The target is a DUF2442 domain-containing protein from Campylobacter, possibly one domain of it.

Target sequence: MFCKITSVKALENYTLLIGFDDGKKFIYDILSLCEKFEVFRDLKTIKGLFKQVKIEPKGYALSWNSSIDISADEIYFGDTTKFVGG

Starting antibody Fv, with heavy (HC) and light (LC) chains each numbered sequentially: VH: QVQLVQSGAEVKKPGSSVKVSCKASGGTRPPYILSWVRQAPGQGLEWMGGIIHPRGTTNYAQKFQGRVTITADESTSTAYMELSSLRSEDTAVYYCAREERDYSRIRGRNRGYLEIWGQGTTVTVSS VL: QSALTQPASVSASPGQSITISCTGTSSDAELLDAVSWYQQHPGKAPKLLIFDVSKRASGVSHRFSGSKSGNTASLTISGLQAEDEADYYCASQDEDGDWVFGTGTKVTVL

Predicted starting complex, target first:
Amino acid sequence: MFCKITSVKALENYTLLIGFDDGKKFIYDILSLCEKFEVFRDLKTIKGLFKQVKIEPKGYALSWNSSIDISADEIYFGDTTKFVGG
Amino acid sequence: QVQLVQSGAEVKKPGSSVKVSCKASGGTRPPYILSWVRQAPGQGLEWMGGIIHPRGTTNYAQKFQGRVTITADESTSTAYMELSSLRSEDTAVYYCAREERDYSRIRGRNRGYLEIWGQGTTVTVSS
Amino acid sequence: QSALTQPASVSASPGQSITISCTGTSSDAELLDAVSWYQQHPGKAPKLLIFDVSKRASGVSHRFSGSKSGNTASLTISGLQAEDEADYYCASQDEDGDWVFGTGTKVTVL
Repeated sequence: MFCKITSVKALENYTLLIGFDDGKKFIYDILSLCEKFEVFRDLKTIKGLFKQVKIEPKGYALSWNSSIDISADEIYFGDTTKFVGG
Repeated sequence: QVQLVQSGAEVKKPGSSVKVSCKASGGTRPPYILSWVRQAPGQGLEWMGGIIHPRGTTNYAQKFQGRVTITADESTSTAYMELSSLRSEDTAVYYCAREERDYSRIRGRNRGYLEIWGQGTTVTVSS
Repeated sequence: QSALTQPASVSASPGQSITISCTGTSSDAELLDAVSWYQQHPGKAPKLLIFDVSKRASGVSHRFSGSKSGNTASLTISGLQAEDEADYYCASQDEDGDWVFGTGTKVTVL
């Protein structure tokens, strides 16, 4: 079964507020991804790119462009993910 | 090592319900995904649905929507599958299985695999 | 609707190699991107052999290997042994995360 994202909001300091279809909400830290995966470094270095985050069709991923995306499951089960309500 | 231990065999009449349990042991850290898969005699494997244990988020196969209820109990590390309005064609072995993902993949849709299986629970529906 | 088709049976003598095919429909082009393979002996639960097309599960013999080409995934068993006599299933998740199992293949060791 896949986790489904229904909302995303870019917050300060390269963090995301993410809501899922089960009503649960999480804070997700993009800075930790930049340290682990080189492809995410553009989110820090390209002005305005971080705020362009969108939910992919059906909600199974987030993307910023054709090269930068992340699965909903990585967010839901990720080690750096903080549960904040729902 | 993680193990899934299921409840014992059941004999049921048509129109009744069955509730099968699946207890996890061996140091598994929640949350994790459990799936329910059945196998009729001489037939293949059929997915029924899954749950995020213990958060309770479920997804059901369309064929079973409205007849299956999957639940979780965090305090006992146990998941349950209840199938209602039983028919003779529901005679099968019912398995729980833990769905895993390779989290080293960061990009794209991350499909899982069923790594750990319970021993199965035989449910016989006869008049 | 997604489906995975396997041959009903395959047989060979000890020491030979066999290949079991798993063919998807065109309705989900990504169905075979993350195929897993399961072995089931009579009266036993399925056991994971291969995940993510070609990765062996912990403790699985190197005699088992997986691959894919186009719309077909394959499980190969080299050096066939008597204990390999079992049913084999491919499986994957469709675009919504619902599990799709292959039709199953009975392997007979002659």

All structures and binding effects here are computed, and would need confirming by experiment.

The first mutant has threonine in place of HC Gly108 and leucines in place of HC Arg109 and Asn110. The glycine backbone hydrogen-bonds to target Asp69, the arginine rests against target Phe2 and Tyr60, and the asparagine grazes target Phe2, Ser71 and Asp73. Predicted affinity decreases sharply from the start. No reliable binding arrangement emerges, so the responsible mutation is unclear.

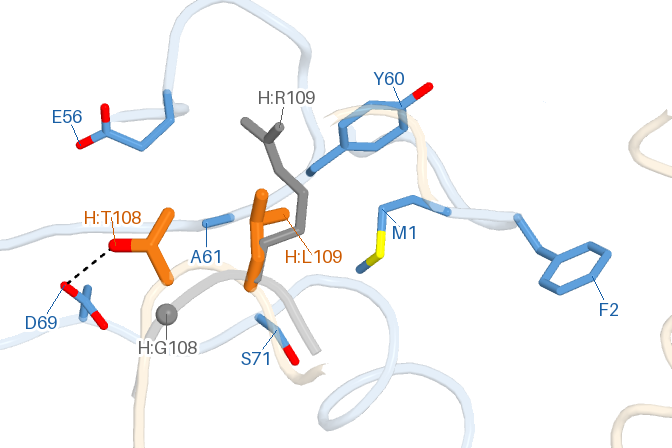
HC Leu109 and Thr108 near target Phe2, Tyr60 and Asp69, with old side chains gray, new ones orange and target residues blue. In every panel, a dashed line is a polar contact in that particular model; a bond that most other predictions lack is treated as absent in the text.

Tyrosine goes in place of HC Arg55, which lies against target Lys24, Phe26 and Tyr76. This mutant comes out ahead in the prediction and becomes the current lead. The ring keeps those partners and adds target Phe83, although some contacts elsewhere lapse, including the HC Gly108 hydrogen bond. An uncharged aromatic residue probably suits this cluster of rings better than a positive charge beside a lysine.

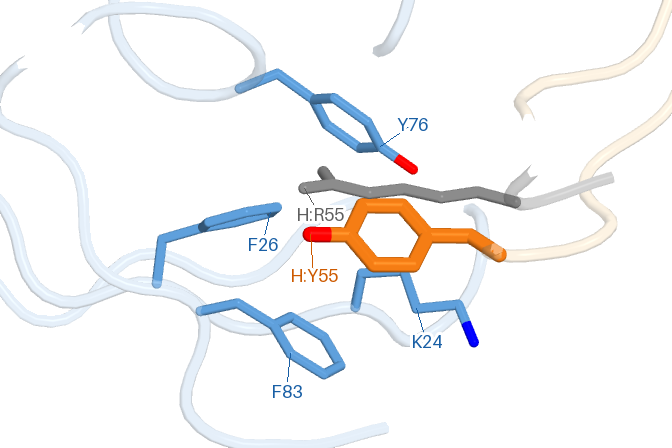
Tyrosine in place of HC Arg55, with target Lys24, Phe26, Tyr76 and Phe83.

Next come lysine in place of HC Arg101, leucine in place of HC Ile106 and serine in place of HC Asn110. The arginine contacts target Met1 and Phe2 and forms a salt bridge with Asp73; the isoleucine meets target Phe37, Phe40, Ser71 and Glu74; the asparagine touches target Asp73. Predicted affinity is essentially unchanged, and the current lead stays. Lysine retains only its Asp73 interactions, while leucine and serine keep their predecessors' partners, suggesting that these conservative changes are tolerated together.

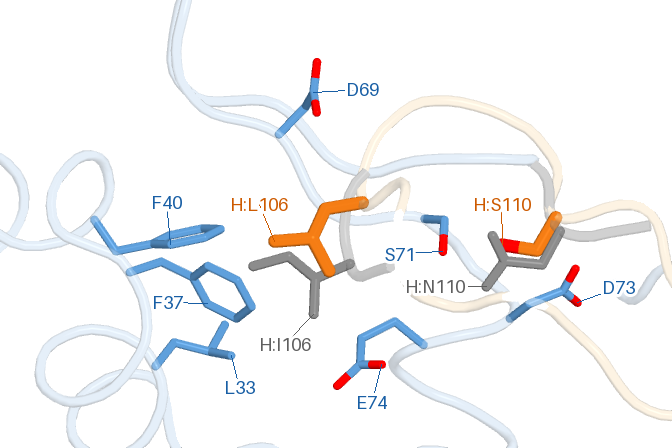
HC Leu106 and Ser110 with target Phe37, Phe40, Asp73 and Glu74.

HC Thr57 touches and hydrogen-bonds to target Asp22. Tyrosine in its place is expected to reduce affinity. The ring reaches target Met1 and still touches Asp22, but the hydrogen bond disappears, suggesting that the short threonine positions its hydroxyl better.

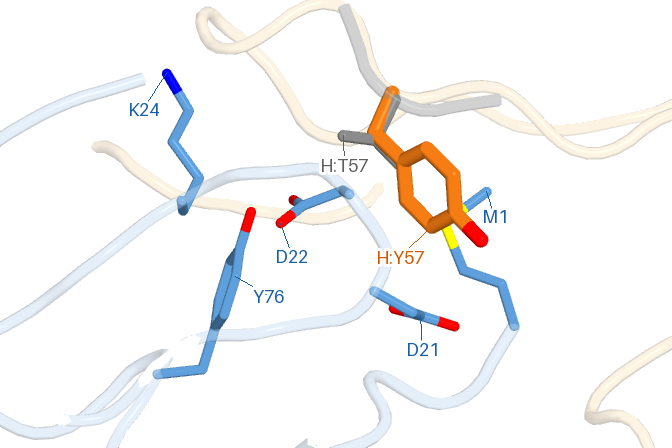
Tyrosine in place of HC Thr57, near target Met1 and Asp22.

Valine is introduced in place of HC Gly112, which has no lasting target contact. Predicted affinity increases, making this mutant the current lead. Valine also stays clear of the target, while HC Arg101 shifts from target Met1 and Phe2 to Phe77. The benefit may be indirect, since replacing a flexible glycine could steady the CDR-H3 loop.

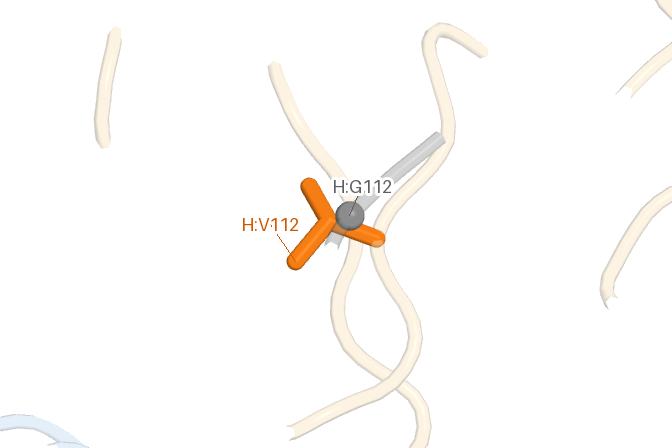
Valine in place of HC Gly112, with no target residue near enough to show.

In the current lead, HC Asn110 touches target Asp73 and hydrogen-bonds to it through the backbone. With valine in its place, the mutant comes out behind in the prediction. Contact persists without the hydrogen bond. A branched, nonpolar side chain may distort the backbone here and makes a poor neighbor for a carboxylate.

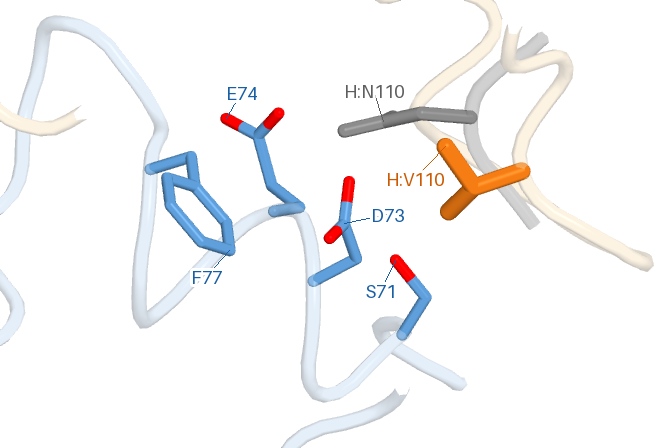
Valine in place of HC Asn110, near target Ser71, Asp73 and Glu74.

Another mutant carries tyrosine in place of HC Asp102, a residue with no persistent target partner. It is expected to reduce affinity greatly. Tyrosine finds no partner either, and a salt bridge appears between HC Arg29 and target Asp79. The contacts do not explain the loss; the aspartate may help shape its arginine-rich loop.

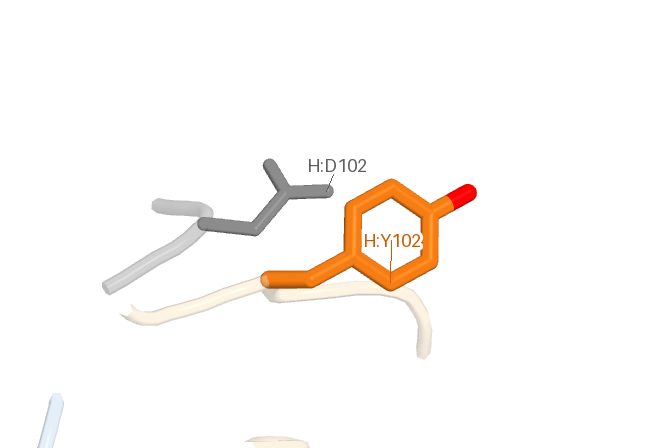
Tyrosine in place of HC Asp102, with no target residue within drawing range.

HC Ile52 sits against target Tyr76 and Phe77. When valine takes its place, predicted affinity decreases. Shorter by one carbon, valine keeps Tyr76 but loses Phe77, so isoleucine's extra reach probably matters on this aromatic surface.

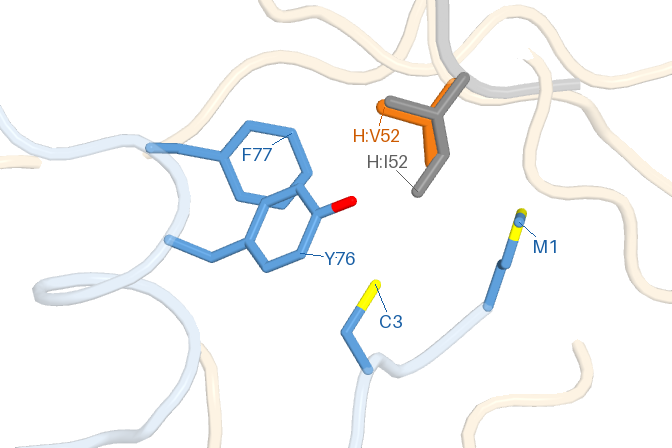
Valine in place of HC Ile52, beside target Tyr76 and Phe77.

Tyrosine is tried in place of HC Arg109, which now forms a salt bridge with target Asp73. The mutant falls far behind in the prediction. The ring only brushes target Met1, and new polar contacts elsewhere do not compensate. Losing the charge pair is the likely cause.

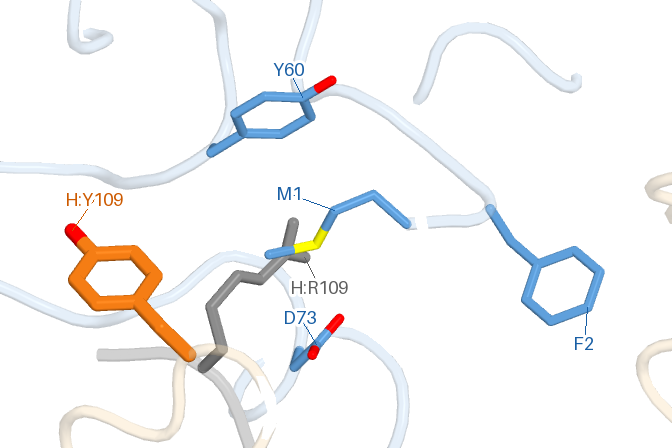
Tyrosine in place of HC Arg109, with target Met1, Tyr60 and Asp73.

One mutant combines valine in place of HC Ile52, methionine in place of HC Thr57 and isoleucine in place of LC Glu95. The original residues respectively meet target Tyr76 and Phe77, hydrogen-bond to target Asp22, and skim target Lys58 and Tyr60. Predicted affinity drops steeply, and the complex cannot be modelled with confidence. The valine is already unfavorable alone, but the other mutations' shares are unknown.

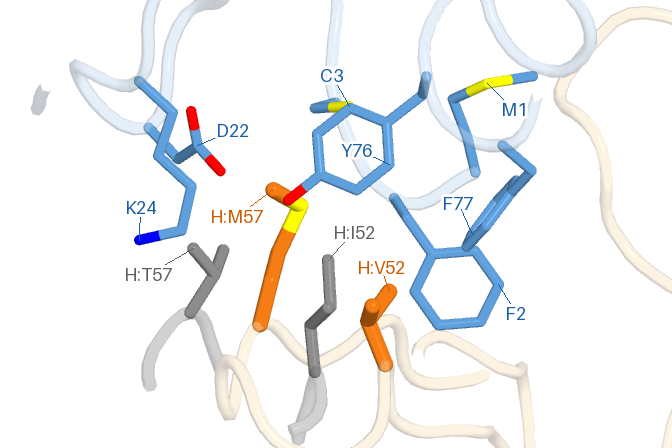
HC Met57 and Val52 near target Asp22, Tyr76 and Phe77.

HC Arg105 makes only glancing contact with target Glu74. Valine in its place is expected to reduce affinity. It has no stable target contact, and the loss may reflect weaker attraction to this acidic part of the target.

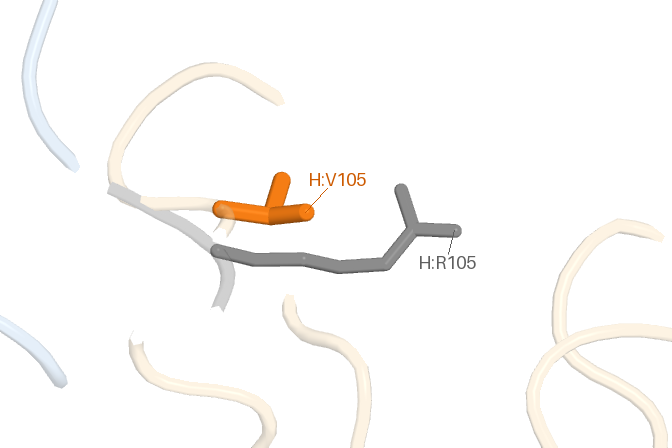
Valine in place of HC Arg105, with no target residue close enough to appear.

Arginine goes in place of HC Thr57, the hydrogen-bond partner of target Asp22. Predicted affinity decreases markedly. Arginine gains a salt bridge with target Asp21 and contacts target Phe2, including a hydrogen bond to its backbone. However, it abandons Asp22, and HC Tyr55 loses target Phe83. As with tyrosine, a large side chain seems to disturb the local fit.

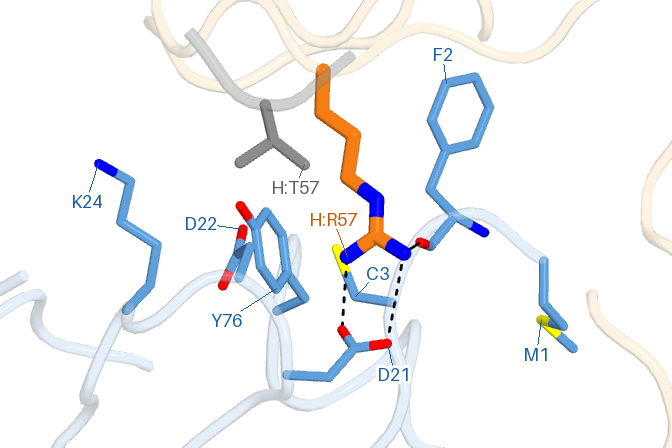
Arginine in place of HC Thr57, near target Phe2, Asp21 and Asp22.

The next mutant has asparagine in place of HC Tyr103, tryptophan in place of HC Arg109 and methionine in place of LC Asp96. The tyrosine lies on target Phe77 and Gly78, the arginine pairs with target Asp73, and the aspartate grazes target Met1, Phe2 and Tyr60. The combination comes out behind in the prediction. Neither new HC residue holds a target contact, and methionine only skims target Tyr60. The missing salt bridge plausibly contributes, though its effect is not isolated.

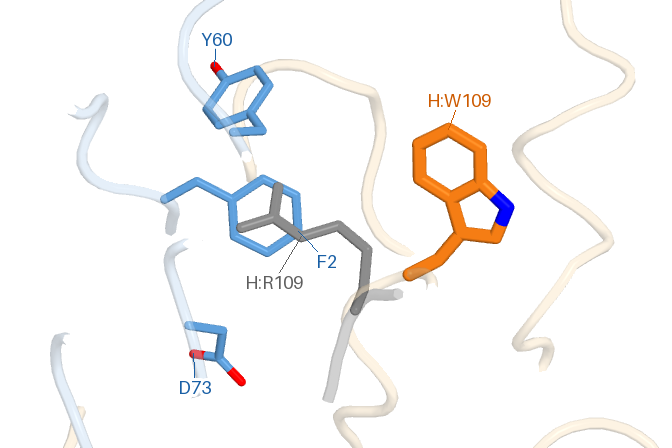
Tryptophan in place of HC Arg109, with target Phe2, Tyr60 and Asp73.

LC Gly97 lightly touches target Met1 and Phe2. With leucine in its place, predicted affinity decreases. Leucine retains only the faint Phe2 contact, although new HC contacts appear. There may be little room for a side chain beside the target's N-terminus.

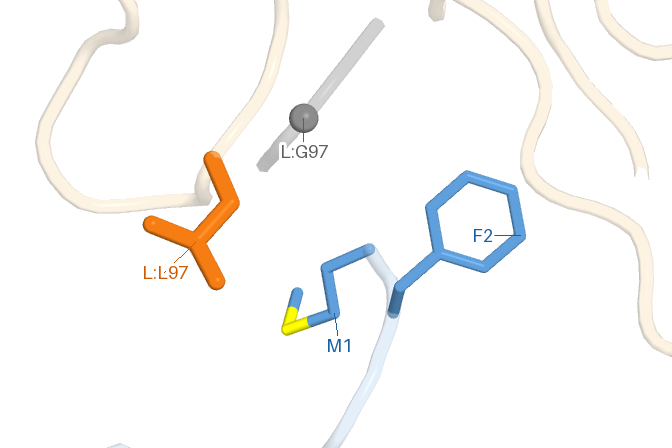
Leucine in place of LC Gly97, beside target Met1 and Phe2.

Tyrosine in place of HC Arg109 is now combined with asparagine in place of LC Asp94 and tyrosine in place of LC Asp96. The arginine pairs with target Asp73, LC Asp94 has no regular partner, and LC Asp96 brushes target Met1, Phe2 and Tyr60. This set is expected to reduce affinity substantially. HC Tyr109 meets target Tyr60, LC Tyr96 meets target Met1, and the asparagine stays unengaged. These contacts apparently cannot replace the salt bridge, consistent with the single HC Tyr109 mutant.

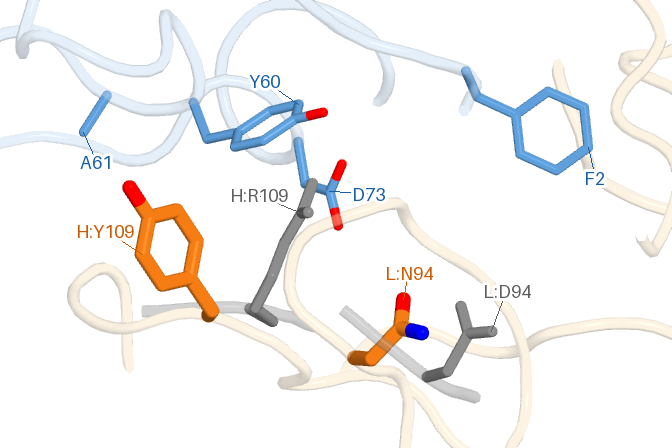
HC Tyr109 and LC Asn94, with target Phe2, Tyr60 and Asp73.

A further mutant carries isoleucine in place of HC Tyr103, histidine in place of HC Asn110 and tryptophan in place of LC Asp96. The old residues respectively rest on target Phe77 and Gly78, touch and hydrogen-bond to target Asp73, and graze target Met1, Phe2 and Tyr60. The set is expected to enhance affinity and becomes the current lead. Histidine preserves both Asp73 interactions, isoleucine skims target Glu74, Phe77 and Asp79, and tryptophan brushes target Met1 and Phe2. HC Arg101 loses its salt bridge with Asp73. The contacts do not account for the gain, and no single mutation can be credited.

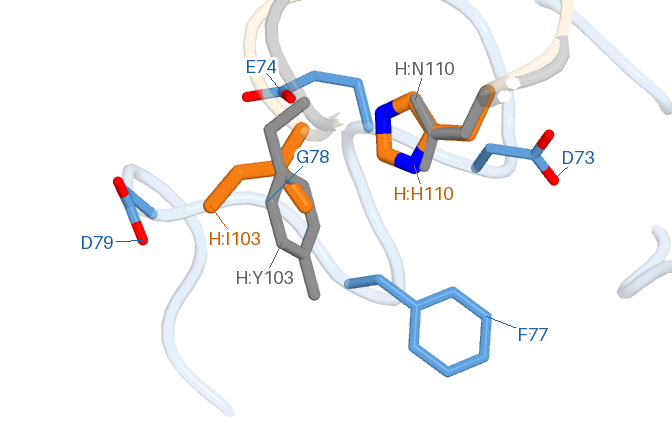
HC His110 and Ile103 near target Asp73, Glu74, Phe77 and Asp79.

This mutant is the best overall, with a confidently modelled interface and far higher predicted affinity than the start. It carries HC Tyr55, Ile103, His110 and Val112, together with LC Trp96.

Final sequence: VH: QVQLVQSGAEVKKPGSSVKVSCKASGGTRPPYILSWVRQAPGQGLEWMGGIIHPYGTTNYAQKFQGRVTITADESTSTAYMELSSLRSEDTAVYYCAREERDISRIRGRHRVYLEIWGQGTTVTVSS VL: QSALTQPASVSASPGQSITISCTGTSSDAELLDAVSWYQQHPGKAPKLLIFDVSKRASGVSHRFSGSKSGNTASLTISGLQAEDEADYYCASQDEWGDWVFGTGTKVTVL

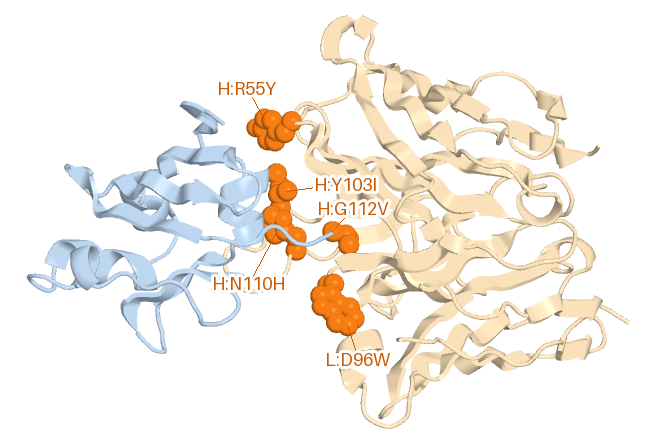
The final complex, with the target pale blue, the binder pale orange and side chains that differ from the start as orange spheres.

The predictions favor hydrophobic cover for the target's aromatic surfaces: tyrosine at HC 55 against target Phe26, Tyr76 and Phe83, and a full-length isoleucine at HC 52 against target Tyr76 and Phe77. HC Pro31 and Ile33 also meet Phe77, while an aliphatic residue at HC 106 lies against target Phe37 and Phe40. The acidic sites are best served by polar partners: HC Arg109 and a residue such as HC His110 at target Asp73, HC Arg107 at target Asp69, and the small HC Thr57 at target Asp22.

Away from direct contact, the predictions favor valine at HC 112 and keeping the charged HC Asp102 and Arg105. They disfavor bulky residues at HC 57 or LC 97, valine at HC 52 or 110, and aromatic replacements for HC Arg109, even where these bring new contacts.